# Antibody substitutions against an ArnR1-like winged helix-turn-helix protein

The target is an ArnR1-like winged helix-turn-helix domain-containing protein from unclassified Nitrososphaerota, or possibly one domain of it: MLNNRRGKLEIFFDILNAISHESLENGVARPTRVHNRSKLSYDKMQSNLNELEKLHMISKSSLSITKKGRGFLADYNKIKDLQAKIERVYFSR

The starting antibody Fv, numbered sequentially along each chain, is: VH: EVQLQESGPSLVKPSQTLSLTCSVTGDSVTSRSWNWIRKFPGNKLEYMGYISANGNIYYNPSLKSRISITRDTSKNQYYLQLNSVTTEDTATYYCARNYYEELFAYWGQGTTLTVSS VL: DVLMTQTPLSLPVSLGDQASISCRSSQSLLRLTDIIFLEWYLQKPGQSPKLLIYKVSNRFSGVPDRFSGSGSGTDFTLKISRVEAEDLGVYYCFQDQIGSPTFGAGTKLELK

The predicted pose of the binder on its target:
């Protein structure tokens, strides 16, 4: 097995989820705390935040998640639930 | 009103483990992030780490192998443990909590801990 | 890590003077977000640190308007328009923008 790196969608999910958790807990998502949760290098954090802003899933001015970003979180969680169901139903003996 | 109070020993011997308690009143240790900061002789401040509302932890990399932050929700306390101390760990230790956009709006009184033979 | 360099380390003043304290970061804090999480704290003798300024220029509740913060990028300044006896102590800048959160080394505001 070579690198066990996260795919692009999983990285987006982790960043958006971190922003959401930090905002709920502290009223504001501080970049150091979001970065710590993301487990990314600084350069990858910067490039992913830029891309998420271009996609209108966040605002970088206050590091806040948009309605579109929350929609992504909801849809990605459905993918994870279906994946877990497939493993449970079809891989069991 | 939120109040924080540090407690623990005032003296620890080199190579031992430092253990401190922060007692919280006026808020729950599960509602916010709770921080540890220390001030060395000579007035230098160092951020040590936090435990978040949902139990996520951050440790300053300079302390990562030695530091542990935990909490007890039934006692409404959170704790600092620092292993293998040296005289360079002599400091006043503070617990602190953020208030929305203000990171350290609430501080404890501080407790001075000396590491000495 | 971001190094926060404060100047001067000691600032002797007479009461009523204007005081200015500089904090310089080793990297620009205009990174990751547009809002800069830079704070100023005062520790008076025998007391715990107190928050004065957050997000570069916002005064915390109860902080007199003689305190003002400014700056961006790498250069940040705390100004006290008219120093009072209650303002004496050690002032710290603090960044929570990039890497590990870091304090400046402190500036001691003292008489004479």
């Amino acid at each position: 097995m070579l690198n066990n790196r996260r795919g692009k969608l999983e990285i987006f999910f982790d960043i958006l989820n971190a922003i959401s958790h930090e905002s709920l807990e502290n009223g504001v998502a501080r970049p150091t705390r979001v970065h710590n949760r993301s487990k990314l290098s600084y350069d990858k954090m910067q490039s992913n935040l830029n891309e998420l802003e271009k996609l209108h899933m966040i605002s970088k001015s206050s590091l806040s998640i948009t309605k579109k970003g929350r929609g992504f979180l909801a849809d990605y969680n459905k993918i994870k639930d279906l994946q877990a169901k497939i493993e449970r139903v079809y891989f069991s003996r | 009103e939120v109040q924080l109070q540090e407690s623990g020993p005032s003296l620890v011997k080199p190579s031992q483990t430092l253990s401190l308690t922060c007692s919280v009143t006026g808020d729950s240790v599960t509602s916010r992030s709770w921080n540890w900061i220390r001030k060395f002789p000579g007035n230098k401040l160092e951020y040590m780490g936090y435990i978040s509302a949902n139990g996520n932890i951050y440790y300053n990399p300079s302390l990562k192998s030695r530091i542990s932050i935990t909490r007890d929700t039934s006692k409404n306390q959170y704790y600092l443990q620092l292993n293998s101390v040296t005289t360079e760990d002599t400091a006043t230790y503070y617990c602190a909590r953020n208030y929305y956009e203000e990171l350290f709006a609430y501080w404890g009184q501080g407790t001075t801990l000396t590491v000495s033979s | 890590d971001v190094l926060m360099t404060q100047t001067p380390l000691s600032l002797p003043v007479s009461l009523g003077d204007q005081a200015s304290i500089s904090c310089r970061s080793s990297q620009s804090l205009l990174r990751l977000t547009d809002i800069i999480f830079l704070e100023w704290y005062l520790q008076k003798p025998g007391q715990s640190p107190k928050l004065l300024i957050y997000k570069v220029s916002n005064r915390f509740s109860g902080v007199p308007d003689r305190f003002s913060g400014s700056g961006s990028g790498t250069d940040f300044t705390l100004k006290i328009s008219r120093v009072e006896a209650e303002d004496l102590g050690v002032y710290y800048c603090f960044q929570d923008q990039i890497g590990s959160p870091t304090f400046g080394a402190g500036t001691k505001l003292e008489l004479k």

The heavy chain meets a polar, helical surface that includes target Glu25, Asn26, Arg33, Asn36 and Arg37. The light chain covers target Arg30 to Thr32, the helix bearing Tyr42, and the loop from Lys60 to Leu63.

All structures and binding outcomes here are computed rather than measured. Each mutant is built on, and compared with, the baseline: the best design so far.

## 1. Heavy-chain p.Ser33Asp and light-chain p.Asp34Tyr

Heavy-chain Ser33 hydrogen-bonds to target Glu25 and Arg33, while light-chain Asp34 pairs backbones with target Lys60 and rests against Ser61. Is this pair of substitutions favourable or unfavourable for binding?

Prediction: Neither; it looks neutral and is not kept. The aspartate forms a salt bridge with target Arg33 but lies near Glu22 and Glu25, so attraction and repulsion may cancel. The tyrosine adds a hydrogen bond to target Glu53.

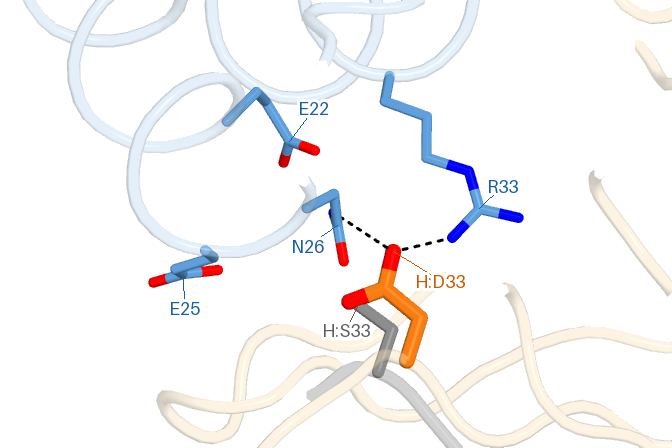
Heavy-chain p.Ser33Asp, with the old side chain gray, the new one orange, and target Glu22, Glu25, Asn26 and Arg33 blue. Dashes in these pictures mark polar contacts in a single prediction; the description keeps to bonds found in a majority of the models.

## 2. Heavy-chain p.Asn56Gln and p.Ile57Met

Heavy-chain Asn56 lies against target Arg37, and heavy-chain Ile57 grazes target Asn36. Is this mutant affinity-enhancing, affinity-reducing or affinity-neutral?

Prediction: Affinity-neutral, so the baseline stands. Glutamine only brushes target Arg37 and methionine finds no lasting contact, suggesting that neither original side chain is essential.

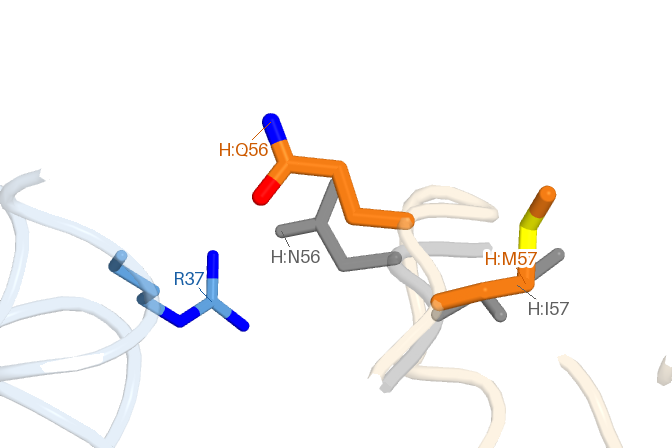
Heavy-chain p.Asn56Gln and p.Ile57Met with target Arg37.

## 3. Light-chain p.Thr33Val

The threonine sits against target Pro31 and Leu63. Does the valine mutant bind less well than the baseline?

Prediction: No, about as well, and threonine stays. Valine keeps both contacts and also touches target Lys60, probably because its similar branched shape fits the same space.

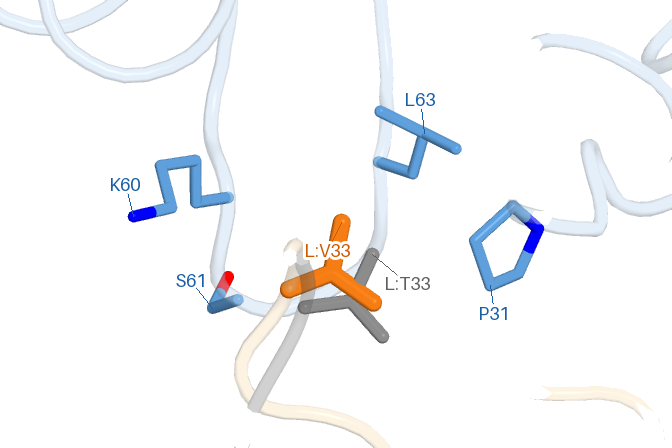
Light-chain p.Thr33Val among target Pro31, Lys60, Ser61 and Leu63.

## 4. Heavy-chain p.Ser33Asp

This serine hydrogen-bonds to target Glu25 and Arg33. Is aspartate on its own favourable or unfavourable?

Prediction: Neither, and serine stays. Aspartate bonds to target Asn26 and pairs with Arg33, but approaches Glu22, while heavy-chain Ala53 loses its hold on target Glu25. The gains and losses plausibly balance.

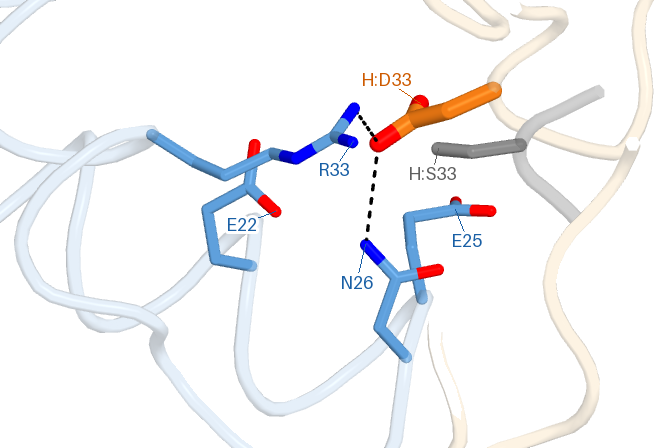
Heavy-chain p.Ser33Asp with target Glu22, Glu25, Asn26 and Arg33.

## 5. Heavy-chain p.Ser31Asn and light-chain p.Arg31Asn

The serine skims target Glu25; the arginine leans on target Tyr42 and hydrogen-bonds to it. Do the asparagines enhance affinity, reduce it or leave it unchanged?

Prediction: Affinity is about the same, and neither is kept. Heavy-chain Asn31 remains peripheral. Light-chain Asn31 keeps a hydrogen bond to target Tyr42 without the packing, a loss perhaps offset by new bonds to the target backbone elsewhere.

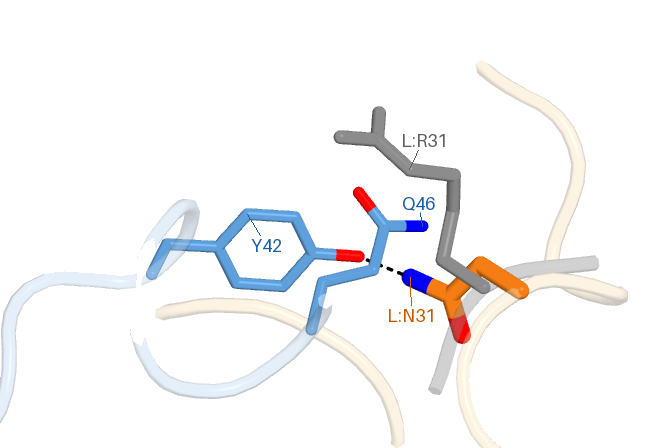
Light-chain p.Arg31Asn beside target Tyr42 and Gln46.

## 6. Heavy-chain p.Ser33Leu

Leucine replaces the serine that links target Glu25 and Arg33. Does this mutant bind less well than the baseline?

Prediction: Yes, far less well, and it is dropped. No reliable binding arrangement emerges. With serine and aspartate both tolerated, leucine is probably too bulky and nonpolar for this charged spot.

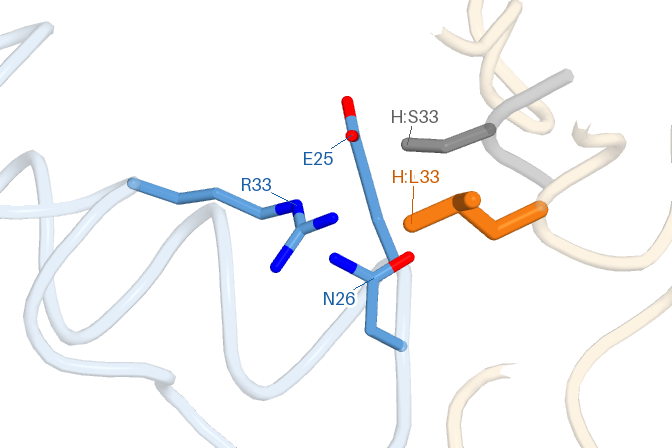
Heavy-chain p.Ser33Leu with target Glu25, Asn26 and Arg33.

## 7. Heavy-chain p.Ile57Leu

The isoleucine only just reaches target Asn36. Is leucine favourable or unfavourable?

Prediction: Neither; the baseline is unchanged. Leucine makes the same faint contact, so side-chain shape seems to matter little here.

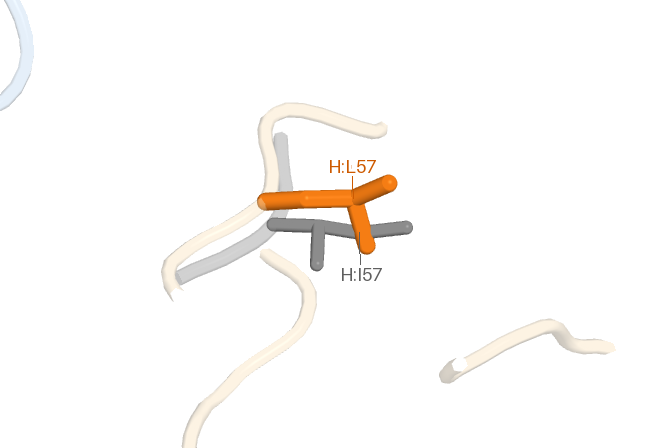
Heavy-chain p.Ile57Leu, with no target residue near enough to draw.

## 8. Heavy-chain p.Ser31Val

The serine makes marginal contact with target Glu25. Is valine affinity-enhancing, affinity-reducing or affinity-neutral?

Prediction: Affinity-neutral, and it is not carried forward. Valine has no consistent target partner, as might be expected at the rim of the interface.

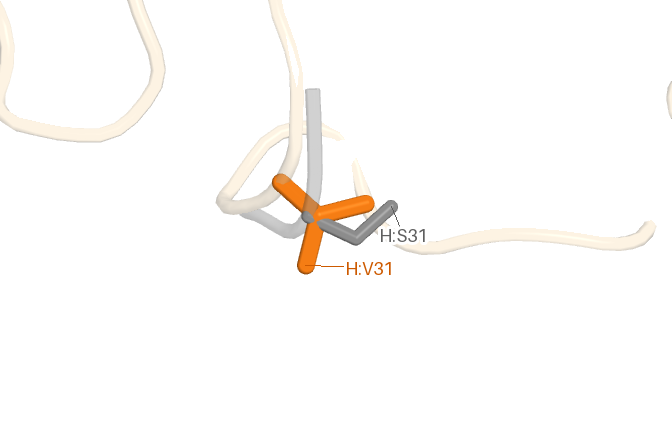
Heavy-chain p.Ser31Val, with no target residue within drawing range.

## 9. Light-chain p.Asp34Gly and p.Gln97Arg

The aspartate contacts target Lys60 and Ser61, and the glutamine brushes target Pro31 and Thr32. Does the double mutant bind less well than the baseline?

Prediction: Yes, much less well, so both substitutions are discarded. The complex is too uncertain to show contacts. Glycine might loosen its loop, or arginine might repel target Arg30, but neither is tested alone.

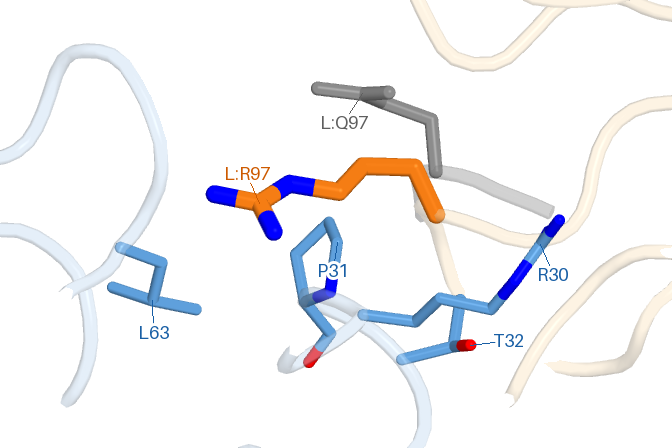
Light-chain p.Gln97Arg overlaid on the baseline pose, with target Arg30, Pro31, Thr32 and Leu63.

## 10. Light-chain p.Asp34Gln

The aspartate shares a backbone hydrogen bond with target Lys60 and lies against Ser61. Is glutamine favourable or unfavourable?

Prediction: Neither; it looks neutral, and aspartate stays. Glutamine still touches target Ser61 but loses the backbone bond, suggesting that neither that bond nor the negative charge is indispensable.

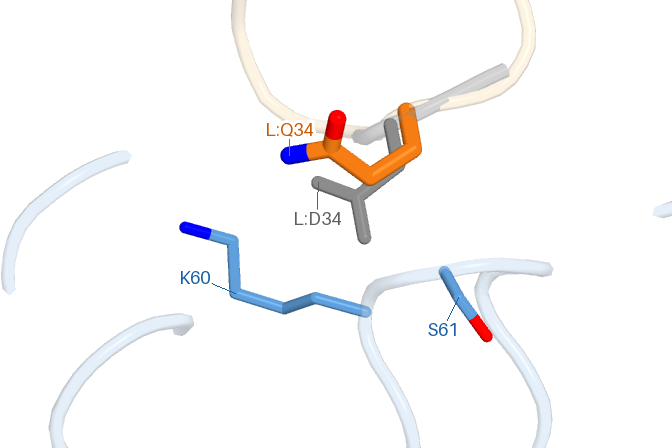
Light-chain p.Asp34Gln beside target Lys60 and Ser61.

## 11. Heavy-chain p.Ser52Leu and light-chain p.Arg31Asp

The serine lightly contacts target Glu25 and Arg37, while the arginine engages target Tyr42. Is this pair affinity-enhancing, affinity-reducing or affinity-neutral?

Prediction: Strongly affinity-reducing, and the baseline stands. The antibody cannot be placed with confidence. Leucine may crowd a polar patch, or aspartate may suit the surroundings of target Tyr42 poorly; the effects cannot be separated.

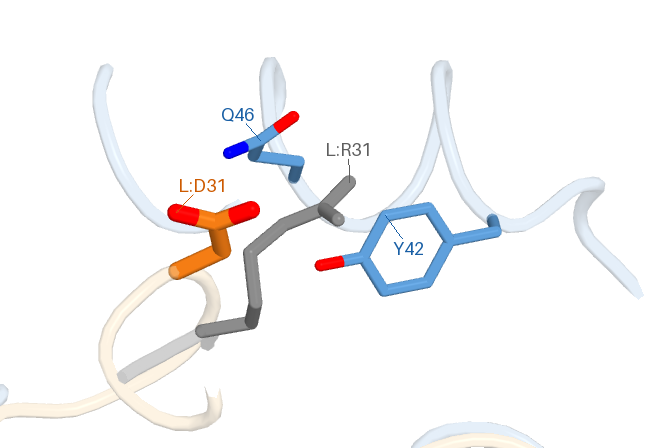
Light-chain p.Arg31Asp with target Tyr42 and Gln46.

## 12. Light-chain p.Glu39Ile

The glutamate forms a salt bridge with target Arg30. Does the isoleucine mutant bind less well than the baseline?

Prediction: Yes, far less well, so glutamate stays. No dependable complex is modelled. Isoleucine cannot form the salt bridge, which probably leaves the charge on target Arg30 poorly compensated.

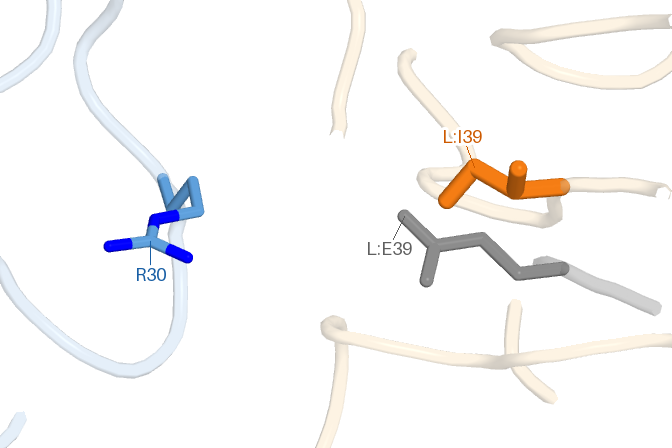
Light-chain p.Glu39Ile beside target Arg30.

## 13. Light-chain p.Arg31Tyr

The arginine rests against target Tyr42 and hydrogen-bonds to it. Is tyrosine favourable or unfavourable?

Prediction: Favourable, and this mutant becomes the baseline. The new tyrosine lies against target Tyr42 and hydrogen-bonds to its backbone. Light-chain Thr33 gains bonds to the backbone of target Lys60 and Ser61, although light-chain Leu32 loses some contacts. A rigid aromatic ring may fit this surface better than a flexible arginine.

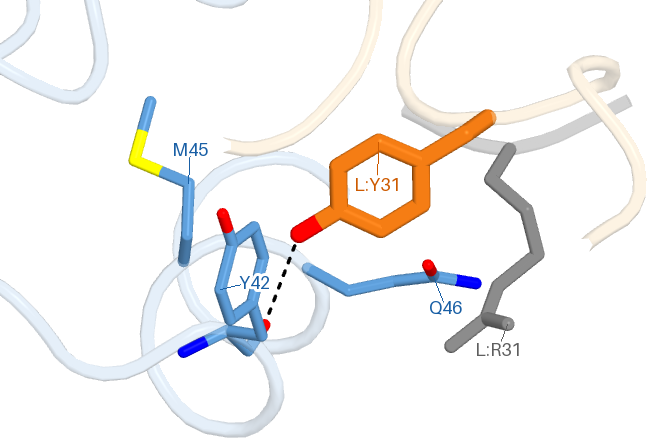
Light-chain p.Arg31Tyr with target Tyr42, Met45 and Gln46.

## 14. Light-chain p.Phe37Ser

The phenylalanine covers target Val28, Arg30 and Pro31. Does serine enhance affinity, reduce it or leave it unchanged?

Prediction: It reduces affinity sharply and is rejected. The binding geometry becomes uncertain, probably because a small polar side chain cannot replace the ring's broad contact with this target loop.

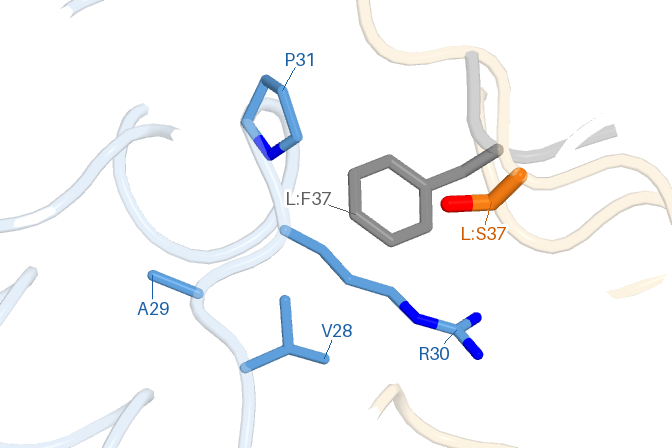
Light-chain p.Phe37Ser with target Val28, Ala29, Arg30 and Pro31.

## 15. Heavy-chain p.Asn54Asp

The asparagine grazes target His21 and Arg37. Does the aspartate mutant bind less well than the baseline?

Prediction: No, it binds better, and the substitution joins light-chain Tyr31 in the baseline. With almost the same shape as asparagine, aspartate adds a salt bridge to target Arg37. That attraction apparently outweighs the nearby negative charge of target Glu25.

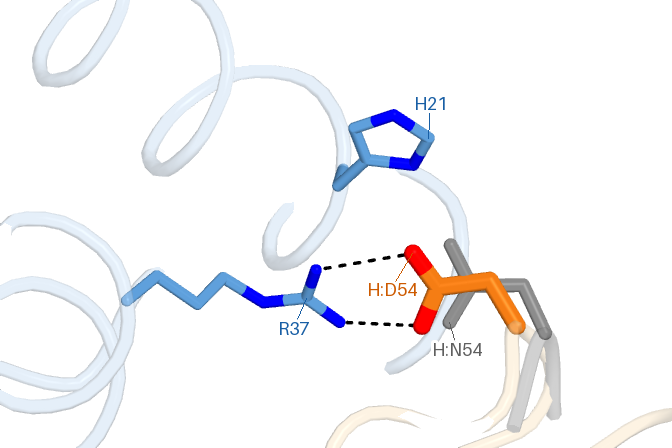
Heavy-chain p.Asn54Asp beside target His21 and Arg37.

## 16. Heavy-chain p.Leu103Gly and light-chain p.Gly99Leu

Heavy-chain Leu103 presses against target Arg30, while light-chain Gly99 scarcely reaches target Thr32 and Tyr42. Is the exchange favourable or unfavourable?

Prediction: Favourable, and both substitutions are kept. Heavy-chain Gly103 largely releases target Arg30, while light-chain Leu99 settles against target Thr32, His35 and Asn36. Filling that space is a plausible source of the gain, but neither substitution is tested alone.

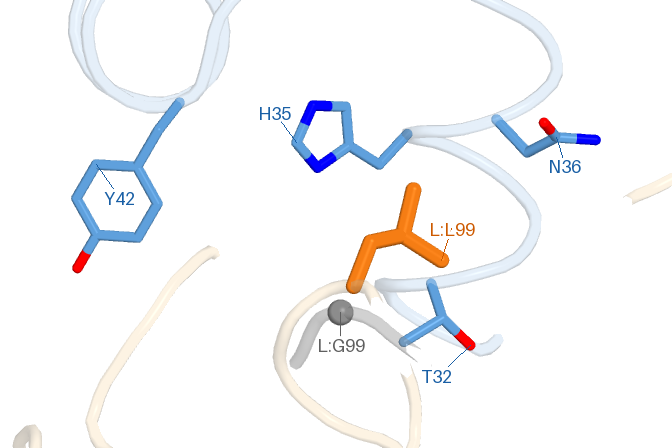
Light-chain p.Gly99Leu with target Thr32, His35, Asn36 and Tyr42.

## The resulting design

The best design overall is mutant 16: VH: EVQLQESGPSLVKPSQTLSLTCSVTGDSVTSRSWNWIRKFPGNKLEYMGYISADGNIYYNPSLKSRISITRDTSKNQYYLQLNSVTTEDTATYYCARNYYEEGFAYWGQGTTLTVSS VL: DVLMTQTPLSLPVSLGDQASISCRSSQSLLYLTDIIFLEWYLQKPGQSPKLLIYKVSNRFSGVPDRFSGSGSGTDFTLKISRVEAEDLGVYYCFQDQILSPTFGAGTKLELK

It carries heavy-chain p.Asn54Asp and p.Leu103Gly with light-chain p.Arg31Tyr and p.Gly99Leu. Its interface is confidently modelled, and it is predicted to bind far better than the starting antibody.

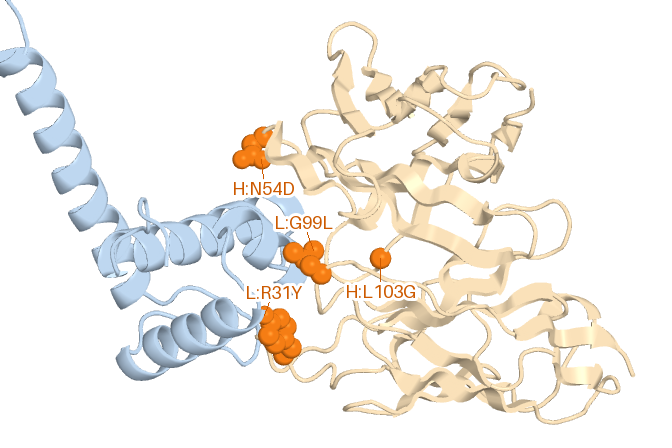
The final complex, with the target pale blue, the antibody pale orange and the substituted side chains as orange spheres.

## What does this target want from a binder?

Around target Arg30 and Pro31, the predictions favour negative charge combined with aromatic packing. Light-chain Glu39 and Asp96 pair with the arginine, though the latter is never varied, and light-chain Phe37 covers the loop. Avoid exchanging that glutamate for a hydrophobic residue, or the ring for a small polar one.

Along the helices, they favour tyrosine at light-chain 31 against target Tyr42, aspartate at heavy-chain 54 facing target Arg37, and a small polar residue, rather than leucine, at heavy-chain 33 between target Glu25 and Arg33. Leucine at light-chain 99 is favoured together with glycine at heavy-chain 103.

The substitutions tried at heavy-chain 31, 56 and 57 and light-chain 33 barely alter predicted binding, as with glutamine or tyrosine at light-chain 34. Two combinations are best avoided, although the responsible member of each is unknown: light-chain Gly34 with Arg97, and heavy-chain Leu52 with light-chain Asp31.